The target is peptide methionine sulfoxide reductase MsrB.

Target sequence: MTDAADPPPLPANPLTLSDEDWRARLDPLAYEVLRRRGTERAFTGEYWNEKRPGLYRCRGCGAPLFDAAAKYESGTGWPSFWQPVDPAAIHLKEDRTLWMRRTEVLCARCGGHLGHVFDDGPEPTGKRYCLNSAALRLEPADPNEGGGASVTAPRTEG

Starting binder sequence: QKHRKLNPDDFKELEKALKKYKKEKKTPNGTKFRRQAMEILVKLEEEAEAMGNKKSLELIKLIQPKVQDSSQPVDIAFGLLRELERNQ

The two are predicted to dock like this:
């Protein structure tokens, strides 16, 4: 049963999953970030310089979290957004360490750690949601659907 | 061919980037200088890790949040950089 290539389908309420269930479902880096509050190294994640349009979903539970239209270059080496798709998509929690107060950003559906939010973001919100690529999965939009009459090869993901 | 110490040119370039970031972090140029500083910090992190230089690695990881979080005083990063230089 262990080491199966595909874990069972996600339950309707992913808050019912144990930590061991998450460890079995997630690759090691995604598990370390989402469930152990780890942080990927700057400039190493899949999405720090990603520009494609689309929807960033929770890598653990698939919930929609951030639209690429809200993504911007912060200079930090992590993907940064100035708002979520919906305030209810995320949960904010105070995180105090040493002399710092930070606000942790969690996926509201599964409780997975995504990263932190800061007040140095651009208009209109002034917020920077600074997240780990390993906690996210981009569902890309077709980059040619809004580009006019040009015909391209059939589009699939990848 | 000795690679037991981190490259002092990178310390000079980091200091330049930090000075520009400190000056400009509330302007549009702040993003550029933040990125320059972060790129050098990651390079140093990778080198320190490859060398097994645990003390330098620890110091580099303490500098990074001072650039990542604009509410942090950049002067703390300069102090940590001085300690990193002394630790070579």
């Amino acid at each position: 049963m262990t080491d199966a290539a595909d874990p069972p389908p996600l339950p309707a309420n992913p808050l019912t999953l144990s930590d061991e269930d998450w460890r079995a479902r997630l690759d090691p880096l995604a598990y370390e970030v989402l469930r152990r509050r780890g942080t990927e190294r700057a400039f190493t994640g899949e999405y720090w310089n990603e520009k494609r349009p689309g929807l960033y979903r929770c890598r653990g539970c698939g919930a929609p979290l951030f639209d690429a239209a809200a993504k911007y270059e912060s200079g930090t080496g992590w993907p940064s957004f100035w708002q979520p798709v919906d305030p209810a998509a995320i949960h904010l929690k105070e995180d105090r360490t040493l002399w710092m107060r930070r606000t942790e950003v969690l996926c509201a559906r599964c409780g997975g750690h995504l990263g932190h939010v800061f007040d140095d973001g651009p208009e209109p919100t002034g917020k920077r949601y600074c997240l780990n690529s390993a906690a996210l999965r981009l569902e890309p939009a077709d980059p040619n659907e809004g580009g006019g009459a040009s015909v391209t090869a059939p589009r699939t993901e990848g | 061919q000795k690679h037991r110490k981190l490259n002092p040119d990178d310390f000079k370039e980091l200091e330049k980037a930090l000075k520009k970031y400190k000056k400009e972090k509330k302007t549009p140029n702040g993003t550029k200088f933040r990125r320059q500083a972060m790129e050098i910090l990651v390079k140093l992190e990778e080198e320190a890790e490859a060398m097994g230089n645990k003390k330098s690695l620890e110091l580099i990881k303490l500098i990074q949040p001072k650039v990542q979080d604009s509410s942090q005083p950049v002067d703390i990063a300069f102090g940590l950089l001085r300690e990193l230089e002394r630790n070579q």

All structures and binding effects described here are computed, not measured.

## T31V and K61L

Up, down, or flat: where does predicted binding go after T31V and K61L? Up. In the binder's second helix, V31 rests against target E73 and S74, as threonine did, so this spot seems not to need a hydroxyl. Position 61, in the third helix, has no stable target contact as lysine or leucine. The contacts do not explain the gain, and neither replacement can be credited alone. This mutant becomes the reference.

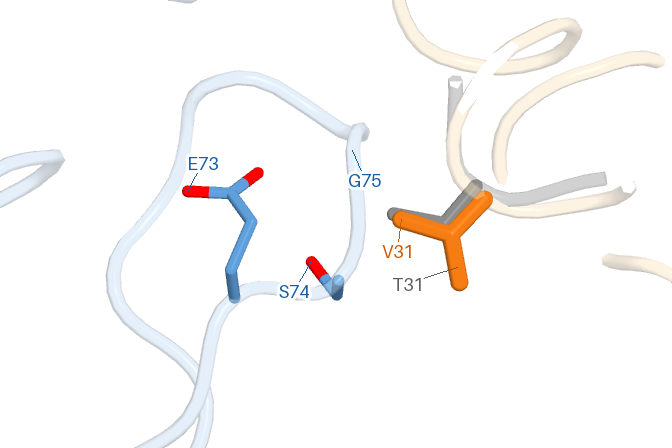
T31V beside target E73, S74 and G75, with the old side chain gray, the new one orange and target residues blue. Only one of the repeated predictions is pictured each time, with dashes for its possible hydrogen bonds; the description keeps to bonds found in a majority of the models.

## R34W

True or false: R34W is predicted to boost affinity. False; it falls sharply. From the second helix, R34 hydrogen-bonds to the backbone of target S74, lies against G75 and T76, and forms a salt bridge with D120, despite the nearby positive charge of R128. The tryptophan mutant cannot be placed reliably on the target. A bulky, neutral ring probably cannot supply arginine's charged, polar links. R34 stays.

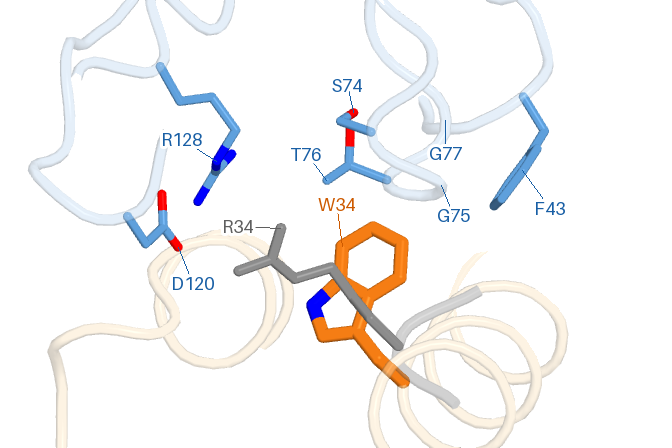
R34W among target S74, G75, T76, D120 and R128.

## D69W

Does D69W reduce predicted affinity? No, it seems steady. D69, in the loop after the binder's third helix, touches target F118. Tryptophan keeps that contact and also reaches target R102. There is apparently room for a large ring but little reward for it, and the reference keeps D69.

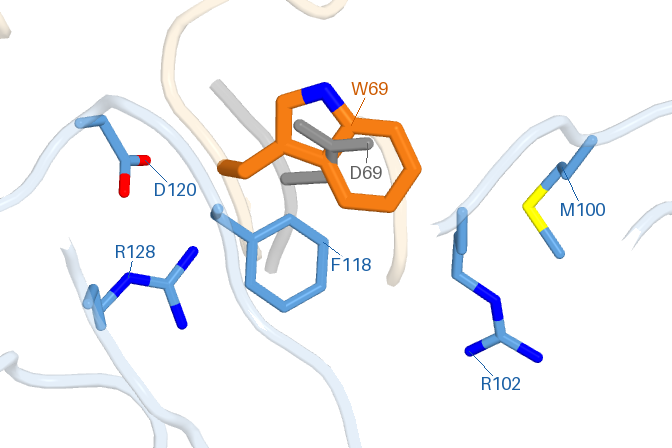
D69W near target M100, R102 and F118.

## R35Q and D69P

Would R35Q with D69P bind any differently from the reference? Yes, much more weakly, by prediction. The binder's R35 lies against target F43, W48 and G75. The shorter glutamine keeps F43 and G75, including a hydrogen bond between backbones, but loses W48. P69 trades target F118 for T76, D120 and R128.

Elsewhere, binder V31 loses target S74, and binder R34 loses its salt bridge with target D120. Either the shorter side chain or the rigid proline could be unsettling the interface. Both are discarded.

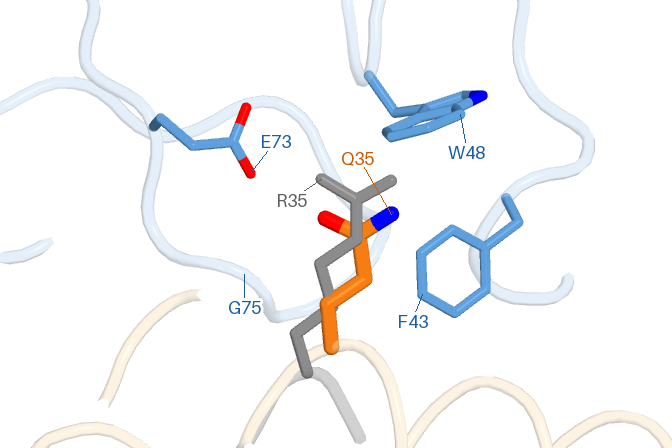
R35Q beside target F43, W48 and G75.

## K66Y

How would you describe the predicted impact of K66Y on binding? Positive, most likely. K66, in the binder's third helix, only grazes target M100, and tyrosine makes no lasting contact with the target. Removing a positive charge or changing the binder's own packing might help, but the contacts offer no explanation. Y66 joins the reference.

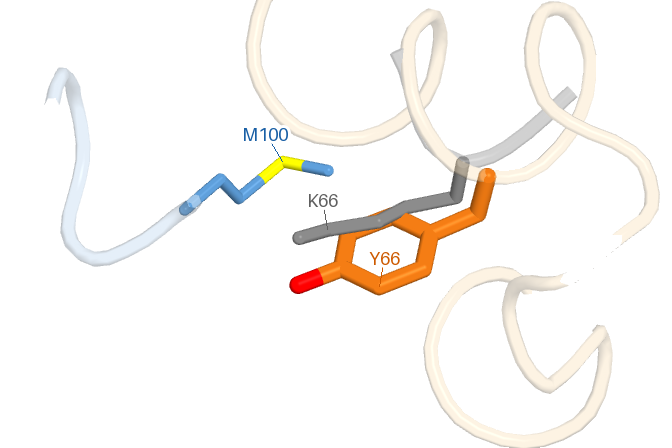
K66Y near target M100.

## R34Q and E45D

Do R34Q and E45D make this a weaker binder? Yes, it is predicted to be far weaker. The mutant has no dependable bound arrangement. Glutamine can form hydrogen bonds but lacks the charge that pairs binder R34 with target D120. Farther along the same helix, aspartate keeps E45's charge but has less reach for its salt bridge with target R41. Either change could contribute, and neither is kept.

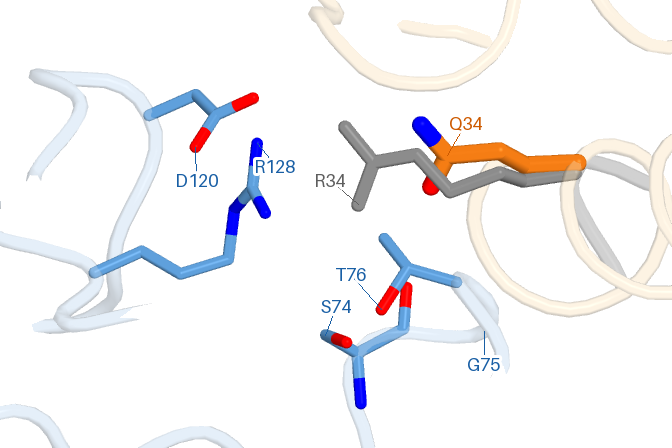
R34Q near target S74, T76 and D120, with the mutant laid onto the earlier design's pose.

## R34S and P65I

Is predicted binding up, down, or flat after R34S and P65I? Down. The binder's small S34 retains none of arginine's contacts. In the third helix, I65 touches target M100, as proline did, and adds R102.

The second helix appears to shift. Binder K32 gains a hydrogen bond to the backbone of target D120, and binder F33 meets target T76 and R128. Meanwhile, binder V31 leaves target E73 and S74, and binder R35 loses its backbone bond to target G75. The new contacts seem not to make up for the old, though the two replacements cannot be judged separately. The reference stands.

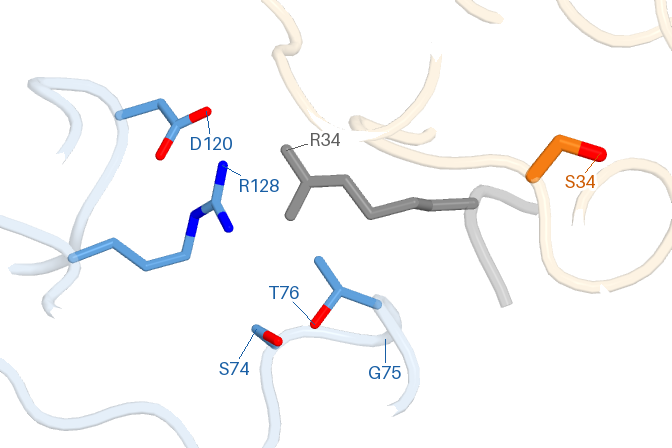
R34S beside target S74, G75, T76 and D120.

## E39K

True or false: E39K would raise predicted affinity. False; it stays about level. Glutamate and lysine both lean on target F43 from the binder's second helix. Since reversing the charge changes little, the contact probably relies on the hydrocarbon stem they share. E39 is retained.

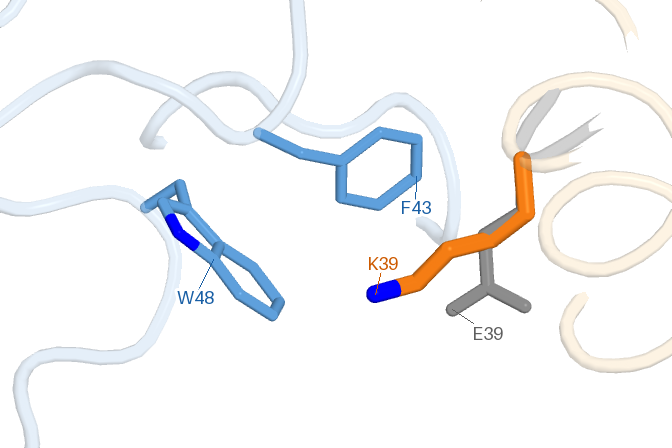
E39K near target F43 and W48.

## D69E

Does D69E lower the computed affinity? No, it appears to hold. In the reference, binder D69 touches target F118 and sits near the like-charged D120. The longer glutamate keeps F118 and forms a salt bridge with target R102, which also gains a hydrogen bond from binder Q68. These links may earn little because they compete with water. The replacement is not adopted.

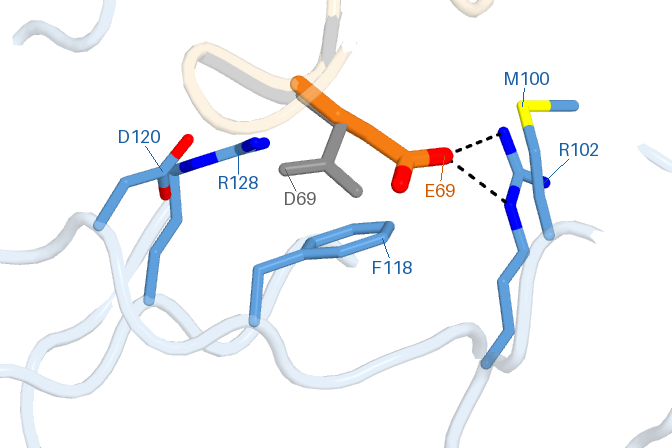
D69E near target R102, F118 and D120.

## V42L and D69P

Would V42L with D69P change how the binder holds the target? Yes, the modelled hold is far weaker. No trustworthy bound pose emerges. In the second helix, V42 fits against target R41, A42 and F43, where the larger leucine may be crowded. Proline restricts the binder's loop and removes a backbone NH. Its presence in both this mutant and the one with R35Q makes it suspect, without proving it responsible. Neither replacement is carried forward.

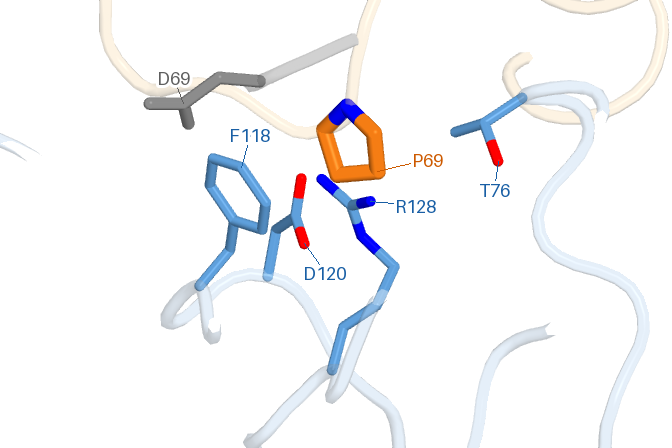
D69P near target T76, F118, D120 and R128, with the mutant laid onto the earlier design's pose.

## R34Y and R35N

What impact are R34Y and R35N expected to have on binding? Strongly negative, most likely. The mutant finds no convincing position on the target. Tyrosine cannot reproduce binder R34's salt bridge with target D120, and asparagine is probably too short to span target F43 and W48 as binder R35 does. The loss fits the other results at position 34, but the share due to position 35 is unknown. Both arginines remain.

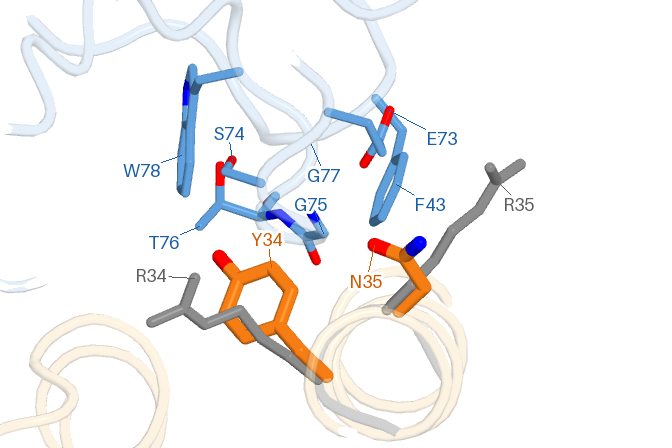
R34Y and R35N near target F43, S74, G75 and T76, with the mutant laid onto the earlier design's pose.

## S70G

Does S70G make the binder weaker? No, predicted binding is essentially unchanged. In the binder's loop, S70 rests on target D120 and hydrogen-bonds to it through both side chain and backbone. Glycine keeps only the backbone bond, which suggests that the hydroxyl is dispensable. The reference keeps serine.

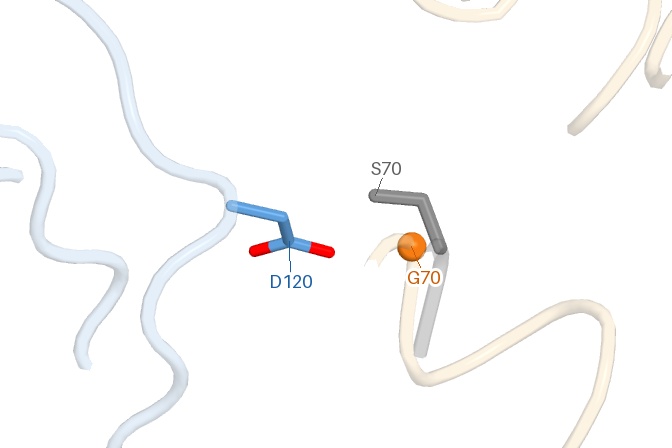
S70G beside target D120.

## V31Q and S70R

Up, down, or flat: what is predicted for binding after V31Q and S70R? Far down. The binder's Q31 still touches target S74 but loses E73. R70 stays against target D120, keeping its backbone hydrogen bond and bonding to that residue's backbone too, yet it forms no salt bridge. Long side chains may fit poorly at one or both positions, although these modest contact changes hardly explain so large a drop. Both replacements are dropped.

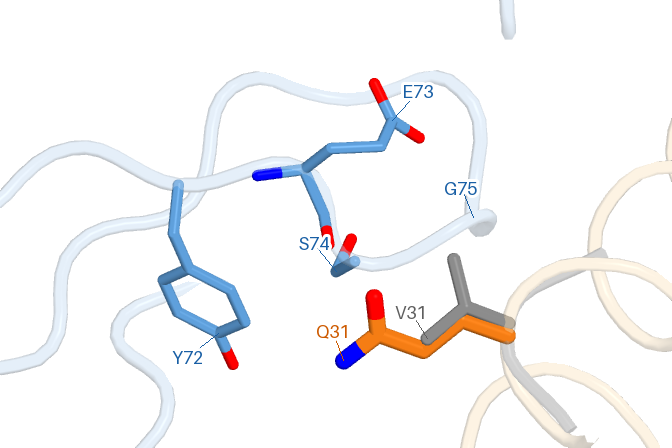
V31Q beside target Y72, E73, S74 and G75.

## L62V

True or false: L62V should boost affinity in the model. False; it remains about the same. L62, in the binder's third helix, has no regular partner on the target. Valine touches target W99, and binder Y66 now meets target M100. These nonpolar contacts seem too peripheral to matter much, and L62 stays.

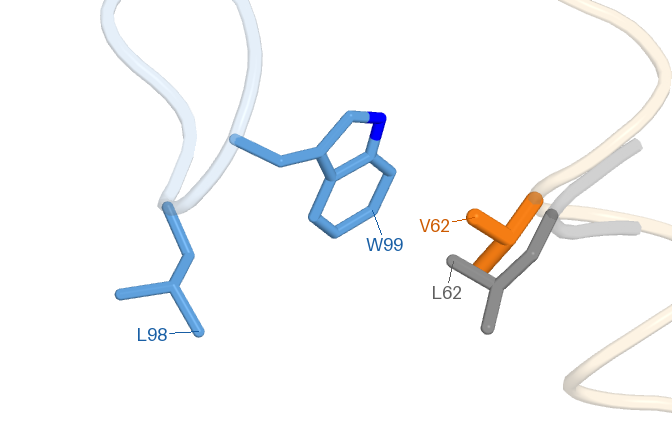
L62V near target L98 and W99.

## V31A and D69Y

Do V31A and D69Y reduce predicted affinity? Yes, it seems to decrease. The binder's A31 keeps target S74 but loses E73. Y69 keeps target F118, adds M100 and hydrogen-bonds to R102, while binder V42 loses target A42. Because position 69 tolerates tryptophan, the smaller side chain at 31 is the likelier cause, though it is not tested alone. The reference is unchanged.

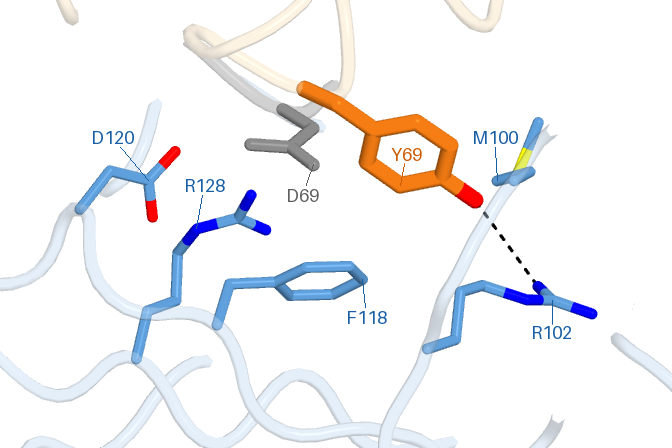
D69Y near target M100, R102 and F118.

## Q68V

Would Q68V bind any differently from the reference? Yes, it is predicted to bind more strongly. At the end of the binder's third helix, Q68 lies against target W78 and hydrogen-bonds through its backbone to target R128. Valine preserves both and adds target F118. A compact, nonpolar side chain probably suits these two aromatic rings better than a flexible amide does. V68 enters the reference.

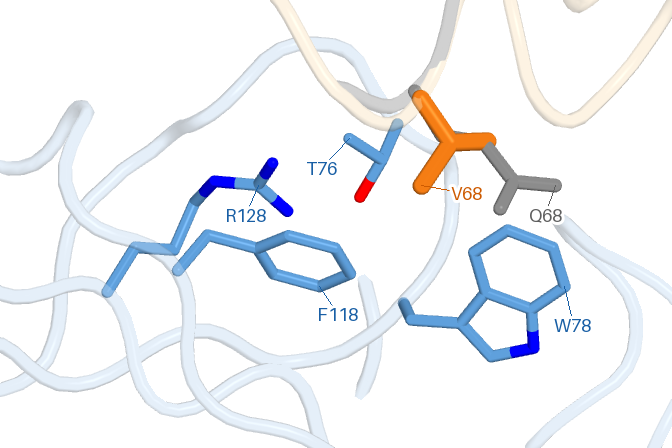
Q68V among target T76, W78, F118 and R128.

## L62G

How would you describe the modelled effect of L62G on binding? Negligible, most likely. In the current reference, binder L62 just brushes target L98, and glycine has no persistent contact. As with valine, the result suggests that this side chain contributes little to binding. Glycine also tends to destabilize helices, and it is not adopted.

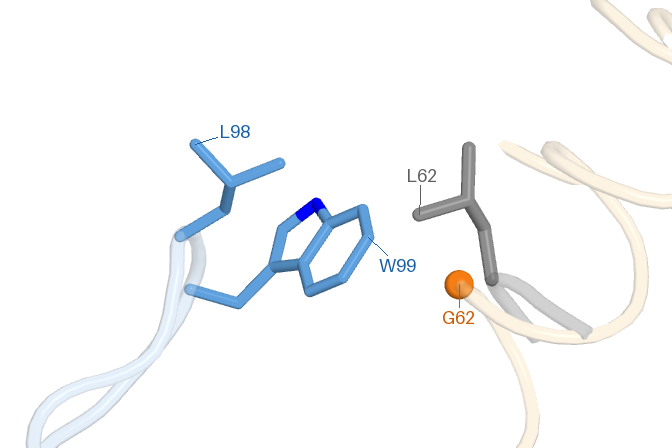
L62G near target L98 and W99.

## I40A

Does I40A make this a weaker binder? No, computed binding is about the same. Position 40 lies in the second helix, but neither isoleucine nor alanine engages the target. Binder Y66 gains a contact with target W99 and binder V31 loses target S74, with no clear net effect. I40 stays.

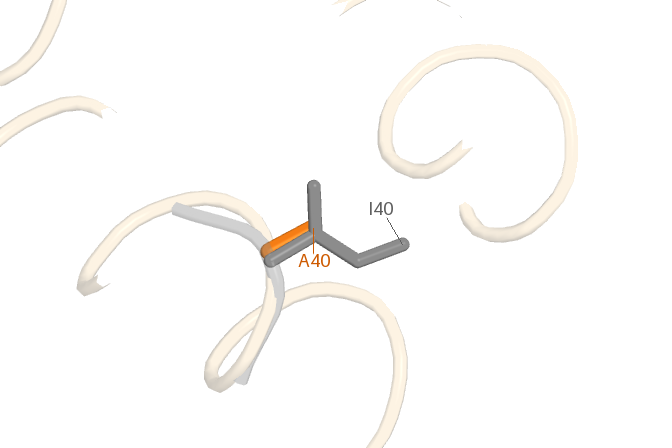
I40A, with no target residue close enough to be drawn.

## What the target asks of a binder

The best design carries T31V, K61L, K66Y and Q68V. It is predicted to bind far better than the starting binder, with a confidently modelled interface.

Final binder sequence: QKHRKLNPDDFKELEKALKKYKKEKKTPNGVKFRRQAMEILVKLEEEAEAMGNKKSLELILLIQPYVVDSSQPVDIAFGLLRELERNQ

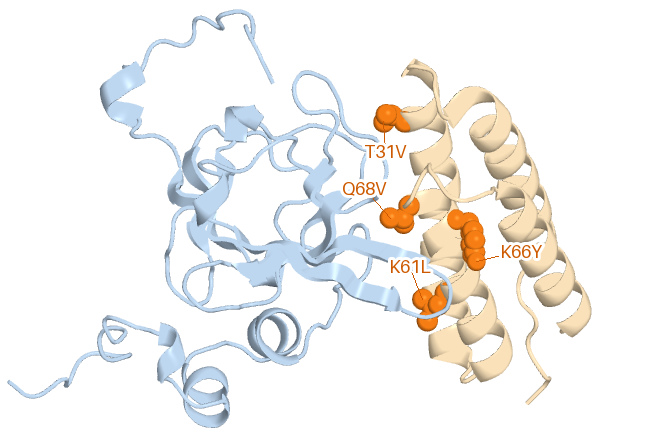
The final complex, with the target pale blue, the binder pale orange and side chains that differ from the start shown as orange spheres.

The predictions favor a second helix anchored by arginine at binder position 34, linking target D120 with the backbone of S74. Every mutant lacking it fares worse. They also support keeping binder R35 against target F43 and W48, and V42 against target R41, A42 and F43, though both are replaced only alongside other changes. Binder M38 provides nonpolar contact with target F43, T76 and W78, while the acidic E45, E46 and E49 pair with target R41; none of these is tested alone.

Compact, branched side chains are favored at binder position 68, against target W78 and F118, and more tentatively at 31, against target E73 and S74. Binder positions 68 and 70 also supply backbone hydrogen bonds to target R128 and D120, respectively. Y66 is favored without a clear contact to explain it, and L61 comes only as part of a beneficial pair.

Binder positions 39, 40 and 62 tolerate the replacements tried, and extra contacts from 69 bring no predicted gain. The predictions argue most firmly against replacing R34. On evidence from paired replacements, they also discourage shortening R35, enlarging V42, and placing alanine or glutamine at 31, proline at 69 or arginine at 70.